Designing a nanobody against hyaluronate lyase

The target is hyaluronate lyase, or possibly one domain of it: MQKLNINTHMWGYDVSEIEHETVTKSDHSMYSKFTYPNGFVLETEMHPDGTVNVKCNKPLRREADGSYTPIID

The starting nanobody, numbered sequentially along its chain: QVQLVESGGGVVQTGDSLMLSCTVSGHSFITSFIGWFRQTPRKQREFVAAIYPYIGLEIYGNSVKGRFTVSRDNAKNMVYLRMNSLKPEDTAVYFCAVLGYSRSRIGRPEDYDYWGQGTQVTVSS

Modelled complex:
């Protein structure tokens, strides 16, 4: 299984400030969308075979530990 | 069936740290959105923190951000809640739970389908 860590926790938003939608599709895949107050949008689709499709609306900087940090500017 | 078991609760003093664990059994762990809630005897369950599968996305309630950290270990089917700088107000039974499919209210206990039995945390003055 592939793992992709995207750093968002440092923004300090409360759960009530983050819009979240999760939908289970008929093929049993799970779609999720997160919308942050700073304009960051993250979409994922997780499939039963373990593949994960991820897209977002900001460029990502790769960190030394292998995680990714969105560039909000 | 999904089953959740919390552990690691106890009695600590103000300013201490404590780590809770949630062991998840069942076929759905890898795709599960896991949340932590807490409850005192006379209040509704309060959202504490949640972690998204695969990408490790962390979401916190206002009362705990900056002090608590949620994490997951997919190889062990475990979710952790590290609680730092504990206050008497953090005294509660802590629960882990799985967000139901097609639910959108991460902070609402009504949207979670599976719950652990809870572990008590007591923070002395």
């Amino acid at each position: 299984m592939q793992k992709l860590n995207i750093n968002t926790h440092m923004w300090g938003y409360d759960v009530s400030e983050i819009e979240h939608e999760t939908v289970t599709k008929s093929d049993h895949s799970m779609y999720s969308k997160f919308t942050y107050p700073n304009g960051f949008v993250l979409e994922t689709e997780m499939h039963p075979d373990g593949t994960v499709n991820v897209k977002c609306n900001k460029p990502l900087r790769r960190e030394a530990d292998g995680s990714y940090t969105p560039i909000i500017d | 069936q999904v089953q959740l078991v919390e552990s690691g609760g106890g009695v600590v003093q103000t300013g201490d740290s404590l780590m809770l664990s949630c062991t998840v059994s069942g076929h759905s762990f890898i795709t599960s959105f896991i949340g932590w809630f807490r409850q005192t005897p006379r209040k509704q369950r309060e959202f504490v923190a949640a972690i998204y599968p695969y990408i490790g996305l962390e979401i916190y309630g206002n009362s705990v951000k900056g002090r608590f950290t949620v994490s997951r270990d997919n190889a062990k089917n475990m979710v952790y809640l590290r609680m730092n700088s504990l206050k008497p107000e953090d005294t509660a039974v802590y629960f882990c739970a799985v967000l139901g499919y097609s639910r959108s209210r991460i902070g609402r206990p009504e949207d979670y389908d599976y719950w652990g039995q809870g572990t008590q945390v007591t923070v002395s003055s």

All structures and binding effects here are computed rather than measured, and they could be mistaken.

The first round makes Ile59Val in the binder's CDR2, and our calculations indicate that it disfavors complex formation. Valine is one carbon smaller, but neither version settles into a reliable pose, so no contact explains the loss. The starting design remains the parent, the best design so far.

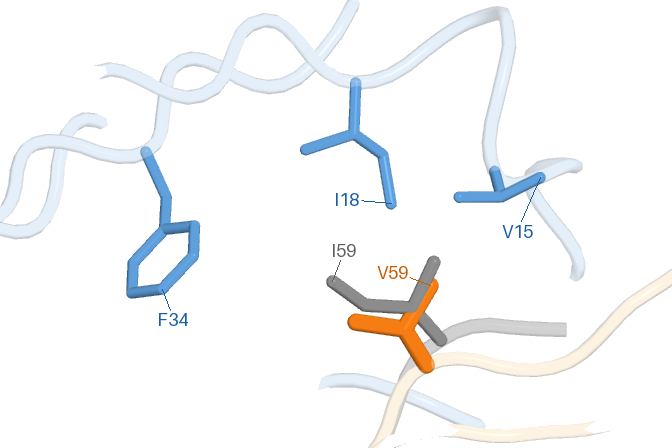
Ile59Val near target Val15, Ile18 and Phe34, with the old side chain gray, the new one orange and the target's residues blue. Throughout, dashed lines are the polar contacts of just the one model drawn; the text follows the consensus of the predictions, so the two can differ.

For the Ile55Trp variant, also in CDR2, we'd expect weaker binding than the parent's. Tryptophan is much bulkier than isoleucine, but with the pose still uncertain, we can't say whether crowding is the cause.

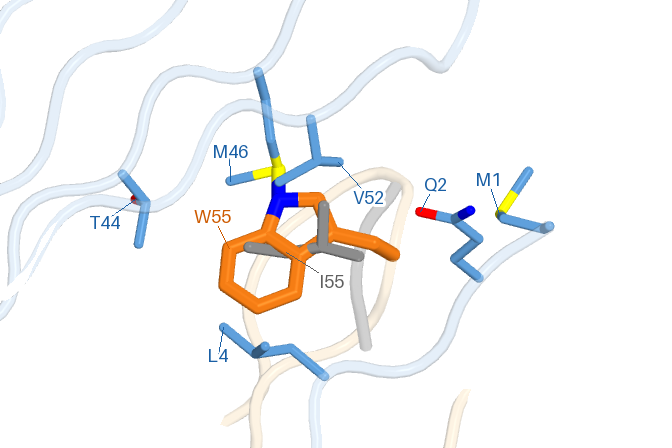
Ile55Trp near target Leu4, Thr44 and Met46, with the old binder laid onto the new pose.

With Tyr52Phe in CDR2 and Ile106Leu in CDR3, the binder is predicted to bind more readily. A credible pose appears, with Phe52 against target Phe34 and Leu106 against target His20. Dropping a hydroxyl may suit the nonpolar contact, though either substitution could be responsible. Both enter the parent.

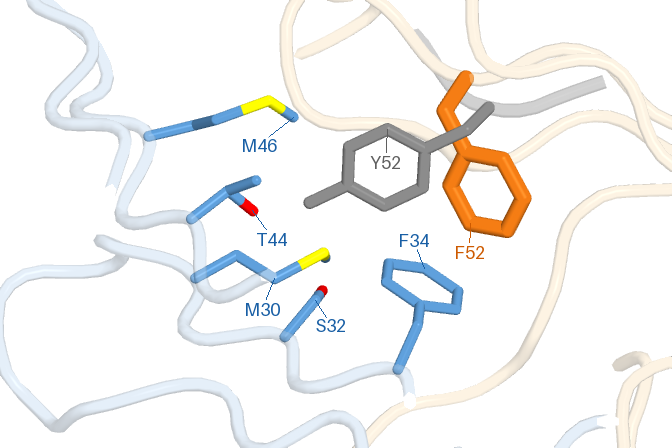
Tyr52Phe near target Phe34, Thr44 and Met46.

Tyr101Arg, in CDR3, comes out neutral in our calculations. The tyrosine rests on target Thr24, which arginine only grazes. Meanwhile binder Ile55 trades target Thr44 for Leu4, and binder Ile59 picks up target Phe34, perhaps offsetting the loss. The parent stays.

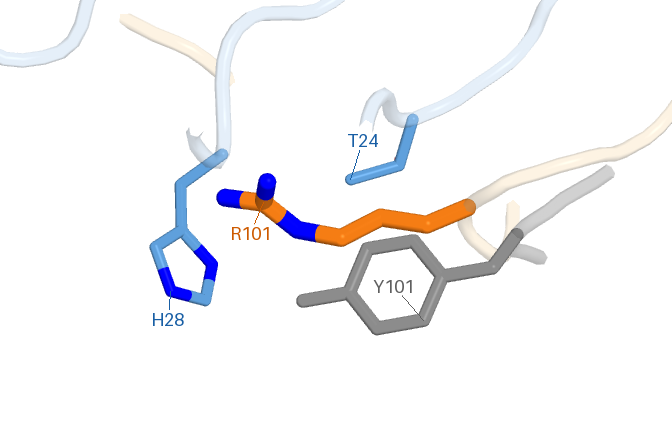
Tyr101Arg near target Thr24 and His28.

For Ile30Ser with Thr31Lys in CDR1, we'd expect binding on par with the parent's. Serine gives up isoleucine's faint contacts, and lysine swaps threonine's packing on target Met46 for glancing contacts with it and its neighbors. This edge of the interface seems tolerant, but neither substitution is kept.

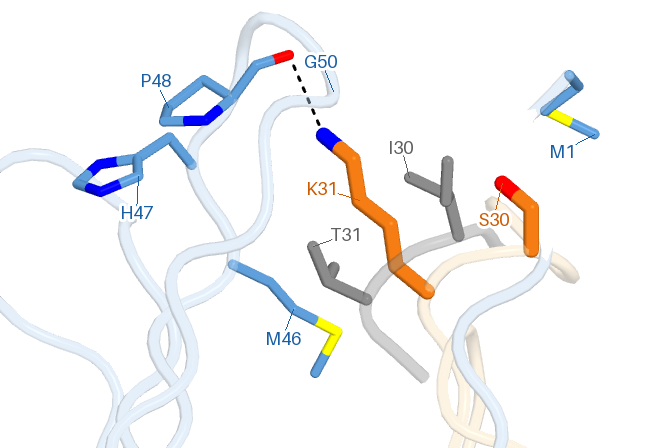
Thr31Lys and Ile30Ser near target Met46, His47 and Pro48.

Given Ile59Ala and Tyr101Phe, the binder is predicted to bind less readily, and its pose becomes unreliable. In the parent, Ile59 lies against target Val15 and Ile18, and Tyr101 against target Thr24. Alanine may be too short for that hydrophobic patch, which would fit the valine result, but the missing tyrosine hydroxyl could also matter.

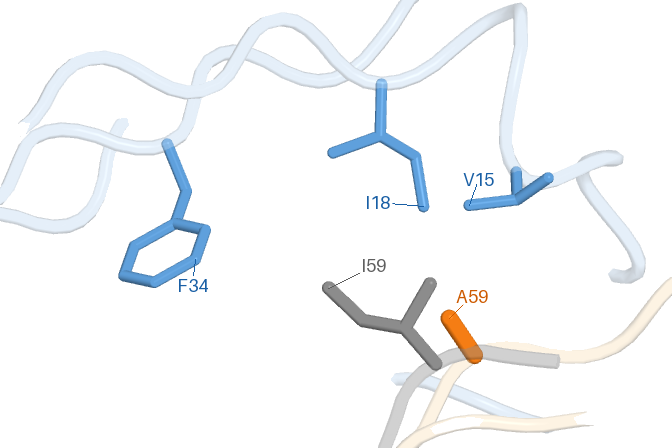
Ile59Ala near target Val15, Ile18 and Phe34.

Our calculations indicate that Arg103Asn with Arg105Tyr, both in CDR3, is neutral toward complex formation. Asn103 forms a backbone hydrogen bond with target Thr22, which arginine only skims, and Tyr105 brushes target His20, where arginine has no lasting contact. Neither arginine looks essential, and the parent is unchanged.

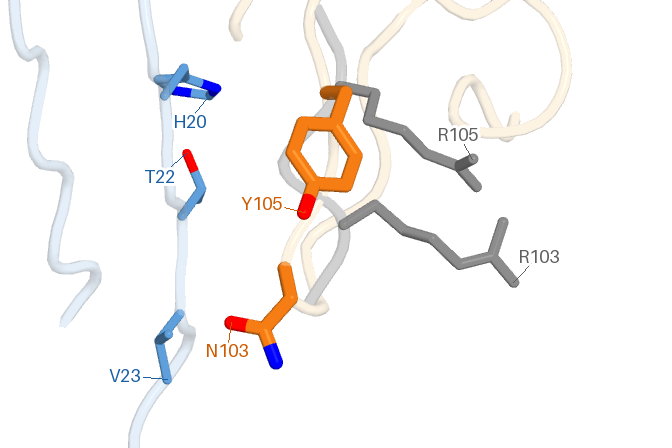
Arg103Asn and Arg105Tyr near target His20, Thr22 and Val23.

For Ile30Ser alone, we'd again expect binding to match the parent's. Light contacts with target Met46, Pro48 and Gly50 shrink to just Met46, while binder Ser102 gains a backbone hydrogen bond with target Thr22. Position 30 apparently has little need for a hydrophobic side chain.

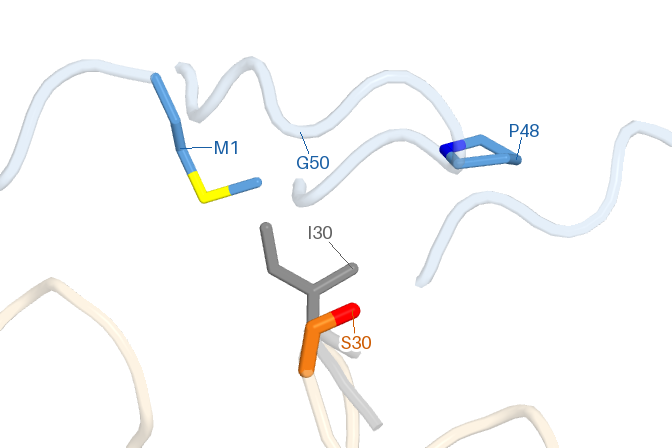
Ile30Ser near target Met1, Pro48 and Gly50.

With Pro53Val in CDR2, the binder is predicted to engage the target more readily. Proline packs against target Met46, whereas valine makes no consistent contact. However, binder Gly56 gains a backbone hydrogen bond with target Leu4, and framework Arg72 meets target Lys3 despite their like charges. Removing proline's ring probably lets the loop settle against the target's backbone. Val53 joins the parent.

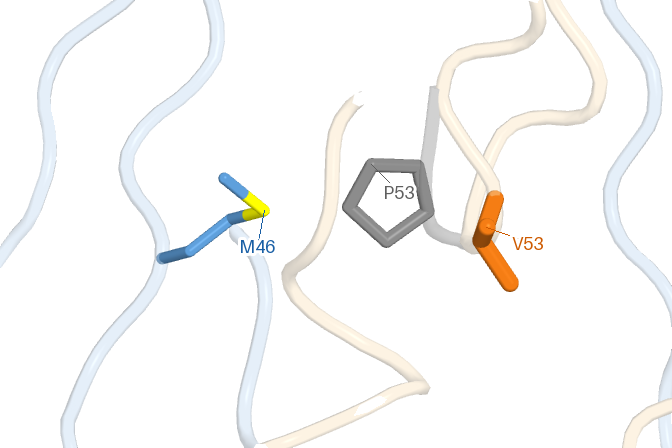
Pro53Val near target Met46.

Tyr54Arg, next door, is computed to be neutral toward complex formation. Tyrosine lies on target Leu4 and Val52, while arginine lies on target Met1, Met46 and Val52. Its long aliphatic stem can plausibly stand in for the ring here. The parent keeps tyrosine.

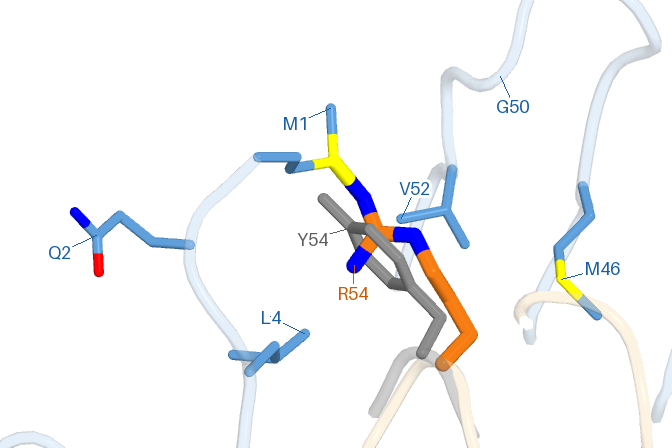
Tyr54Arg near target Met1, Leu4, Met46 and Val52.

For Tyr101Arg, now on the Val53 parent, we'd expect far weaker binding. The tyrosine here packs against target Met30, while arginine only grazes target Thr22. The pose shifts, and CDR2 loses its backbone hydrogen bonds with target Leu4 and Ile6. Since this substitution was neutral earlier, the tyrosine seems to matter once the binder adopts this particular arrangement.

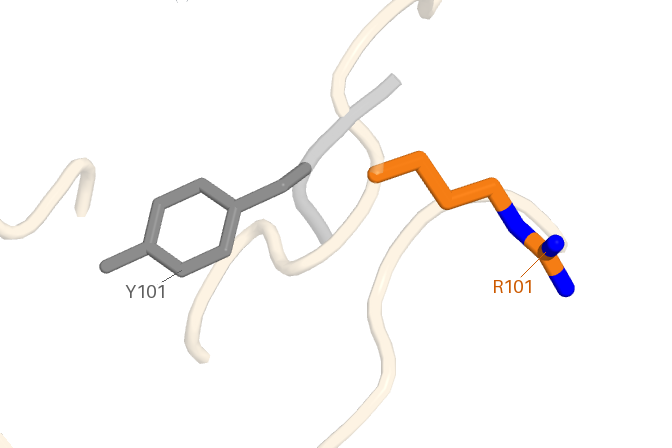
Tyr101Arg, with the old binder laid onto the new pose and no target residue close enough to draw.

Carrying Phe52Arg and Arg105Lys, the binder is predicted to bind less readily. Phe52 sits against target Ser32, Phe34, Thr44 and Met46, whereas arginine makes only loose contacts and loses Phe34. Position 105 has no stable contact either way, so the likelier cause is a charge on this largely nonpolar surface, although the pair isn't separated.

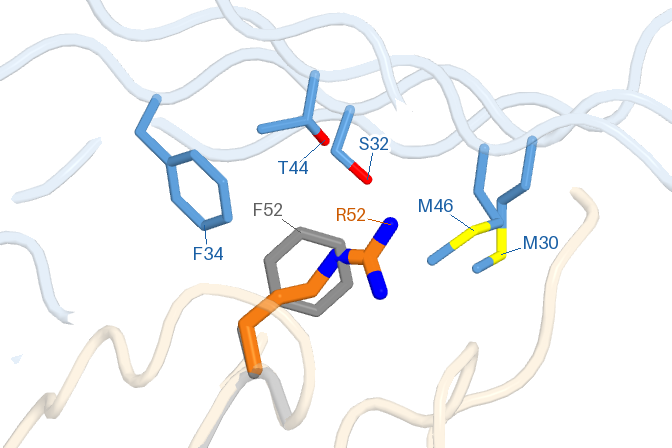
Phe52Arg near target Ser32, Phe34, Thr44 and Met46.

Our calculations indicate that Gly100Ser with Arg105Trp, in CDR3, neither helps nor hinders complex formation. Neither position holds a contact with the target before or after, so even tryptophan's large ring finds no use. The parent stands.

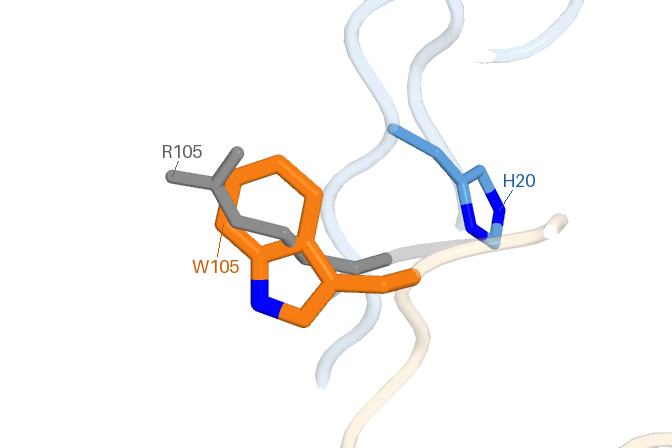
Arg105Trp near target His20.

For the Leu99Ile variant, also in CDR3, we'd expect binding level with the parent's. Both isomers only just reach target His20, so their branching probably matters little. The hydrogen bond from binder Gly56 to target Leu4 drops out without an evident cost, suggesting that this bond alone doesn't explain the gain from Val53.

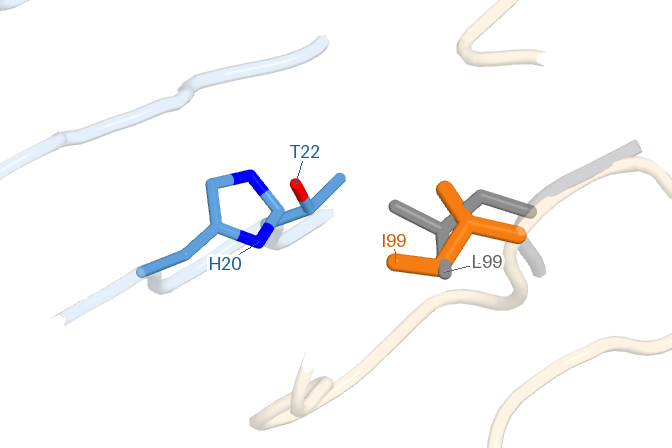
Leu99Ile near target His20 and Thr22.

With Phe33Leu in CDR1 and Phe52Leu, the binder is predicted to bind as before. Both leucines still pack against target Phe34, though position 52 loses target Ser32, Thr44 and Met46. Hydrophobic character may count for more than aromaticity here. The parent retains both phenylalanines.

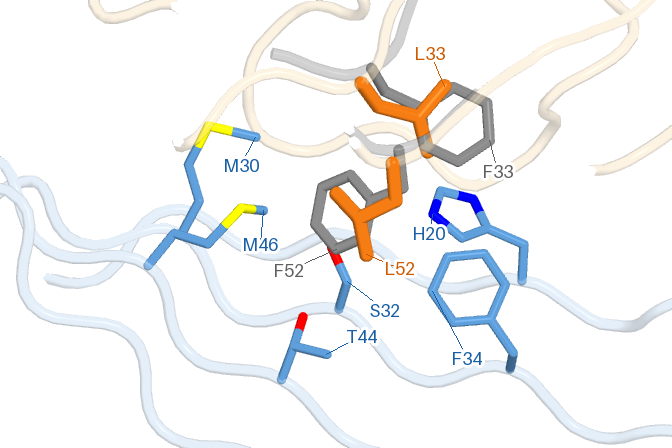
Phe52Leu and Phe33Leu near target Ser32, Phe34, Thr44 and Met46.

Our calculations indicate that Ile55Thr with Leu106Phe strongly disfavors complex formation, and no dependable pose remains. In the parent, Ile55 packs against target Leu4 and Thr44 and bonds to the backbone of target Ile6, while Leu106 touches target His20 and Phe34. Threonine may be too small and polar, phenylalanine too bulky, or both.

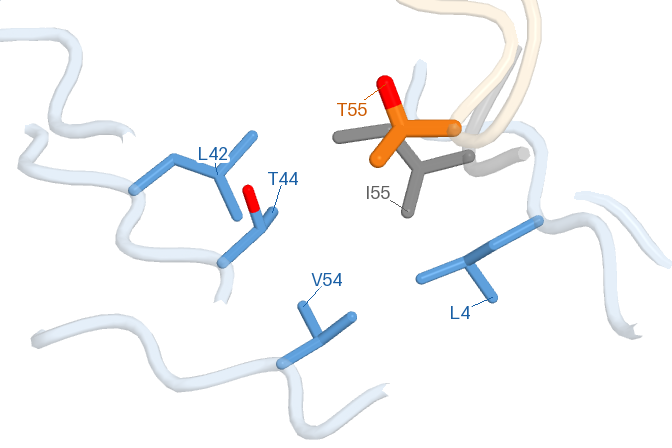
Ile55Thr near target Leu4, Leu42, Thr44 and Val54.

For the Gly107Ala variant, in CDR3, we'd expect far stronger binding than the parent's. Glycine hardly reaches target Val15, but alanine packs against it. Framework Lys65 gains salt bridges with target Asp14 and Glu17, and binder Tyr101 gains a hydrogen bond to the backbone of target His28, though a few other framework contacts are lost. The added methyl probably fills a small gap and may also stiffen the loop. Ala107 is kept.

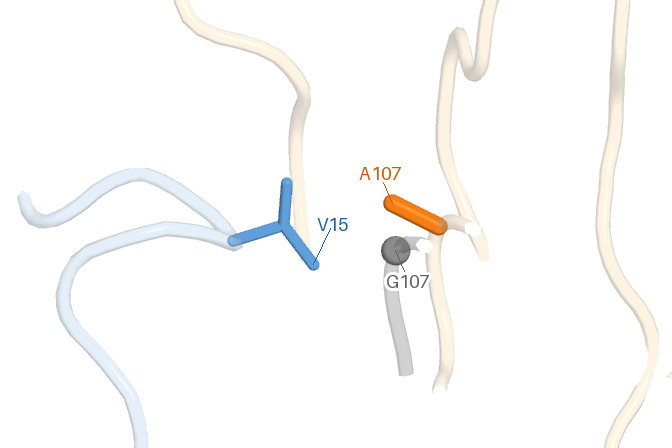
Gly107Ala near target Val15.

This variant is the best design overall, carrying Tyr52Phe, Pro53Val, Ile106Leu and Gly107Ala. It is predicted to bind far better than the start, with moderate confidence in the modelled interface.

Its sequence is: QVQLVESGGGVVQTGDSLMLSCTVSGHSFITSFIGWFRQTPRKQREFVAAIFVYIGLEIYGNSVKGRFTVSRDNAKNMVYLRMNSLKPEDTAVYFCAVLGYSRSRLARPEDYDYWGQGTQVTVSS

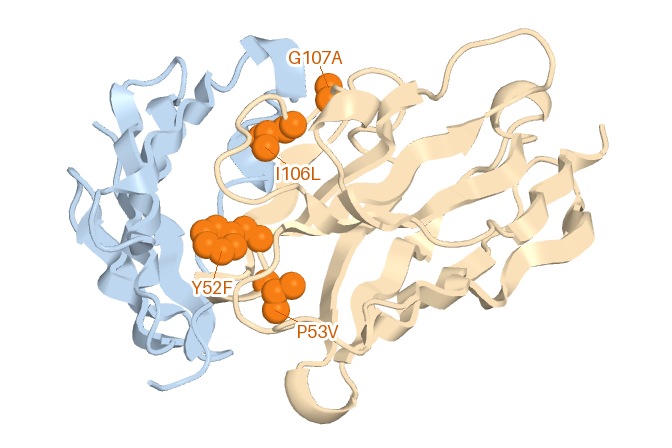
The final complex, with the target pale blue, the binder pale orange and side chains that differ from the start as orange spheres.

The predictions favor a binder that covers this target's hydrophobic patches with well-sized nonpolar side chains. Binder Phe33 and Phe52 cover target Phe34, Thr44 and Met46, and leucines are tolerated in their place. Binder Ile55 fits against target Leu4 and Ile6, and binder Ile59 against target Val15, Ile18 and Phe34. In CDR3, the preferred residues are alanine at 107 against target Val15, leucine at 106 against target His20, and tyrosine at 101 against target Thr24 and Met30.

Polar contacts complete the modelled interface. With valine rather than proline at 53, the CDR2 backbone pairs with target Leu4 and Ile6. Binder Ser102 and Ser104 form hydrogen bonds along the target strand from His20 to Thr24, and binder Lys65 supplies a positive charge for target Asp14 and Glu17.

The predictions argue against shrinking binder Ile59, placing tryptophan at 55, or placing arginine at 101 in this pose. Arginine at 52, threonine at 55 and phenylalanine at 106 are also suspect, though each was tried only in a pair. Binder positions 30, 31, 54, 99, 100, 103 and 105 accept the substitutions tried with no predicted gain, so the computed improvements lie elsewhere, apparently in close nonpolar fit and loop shape.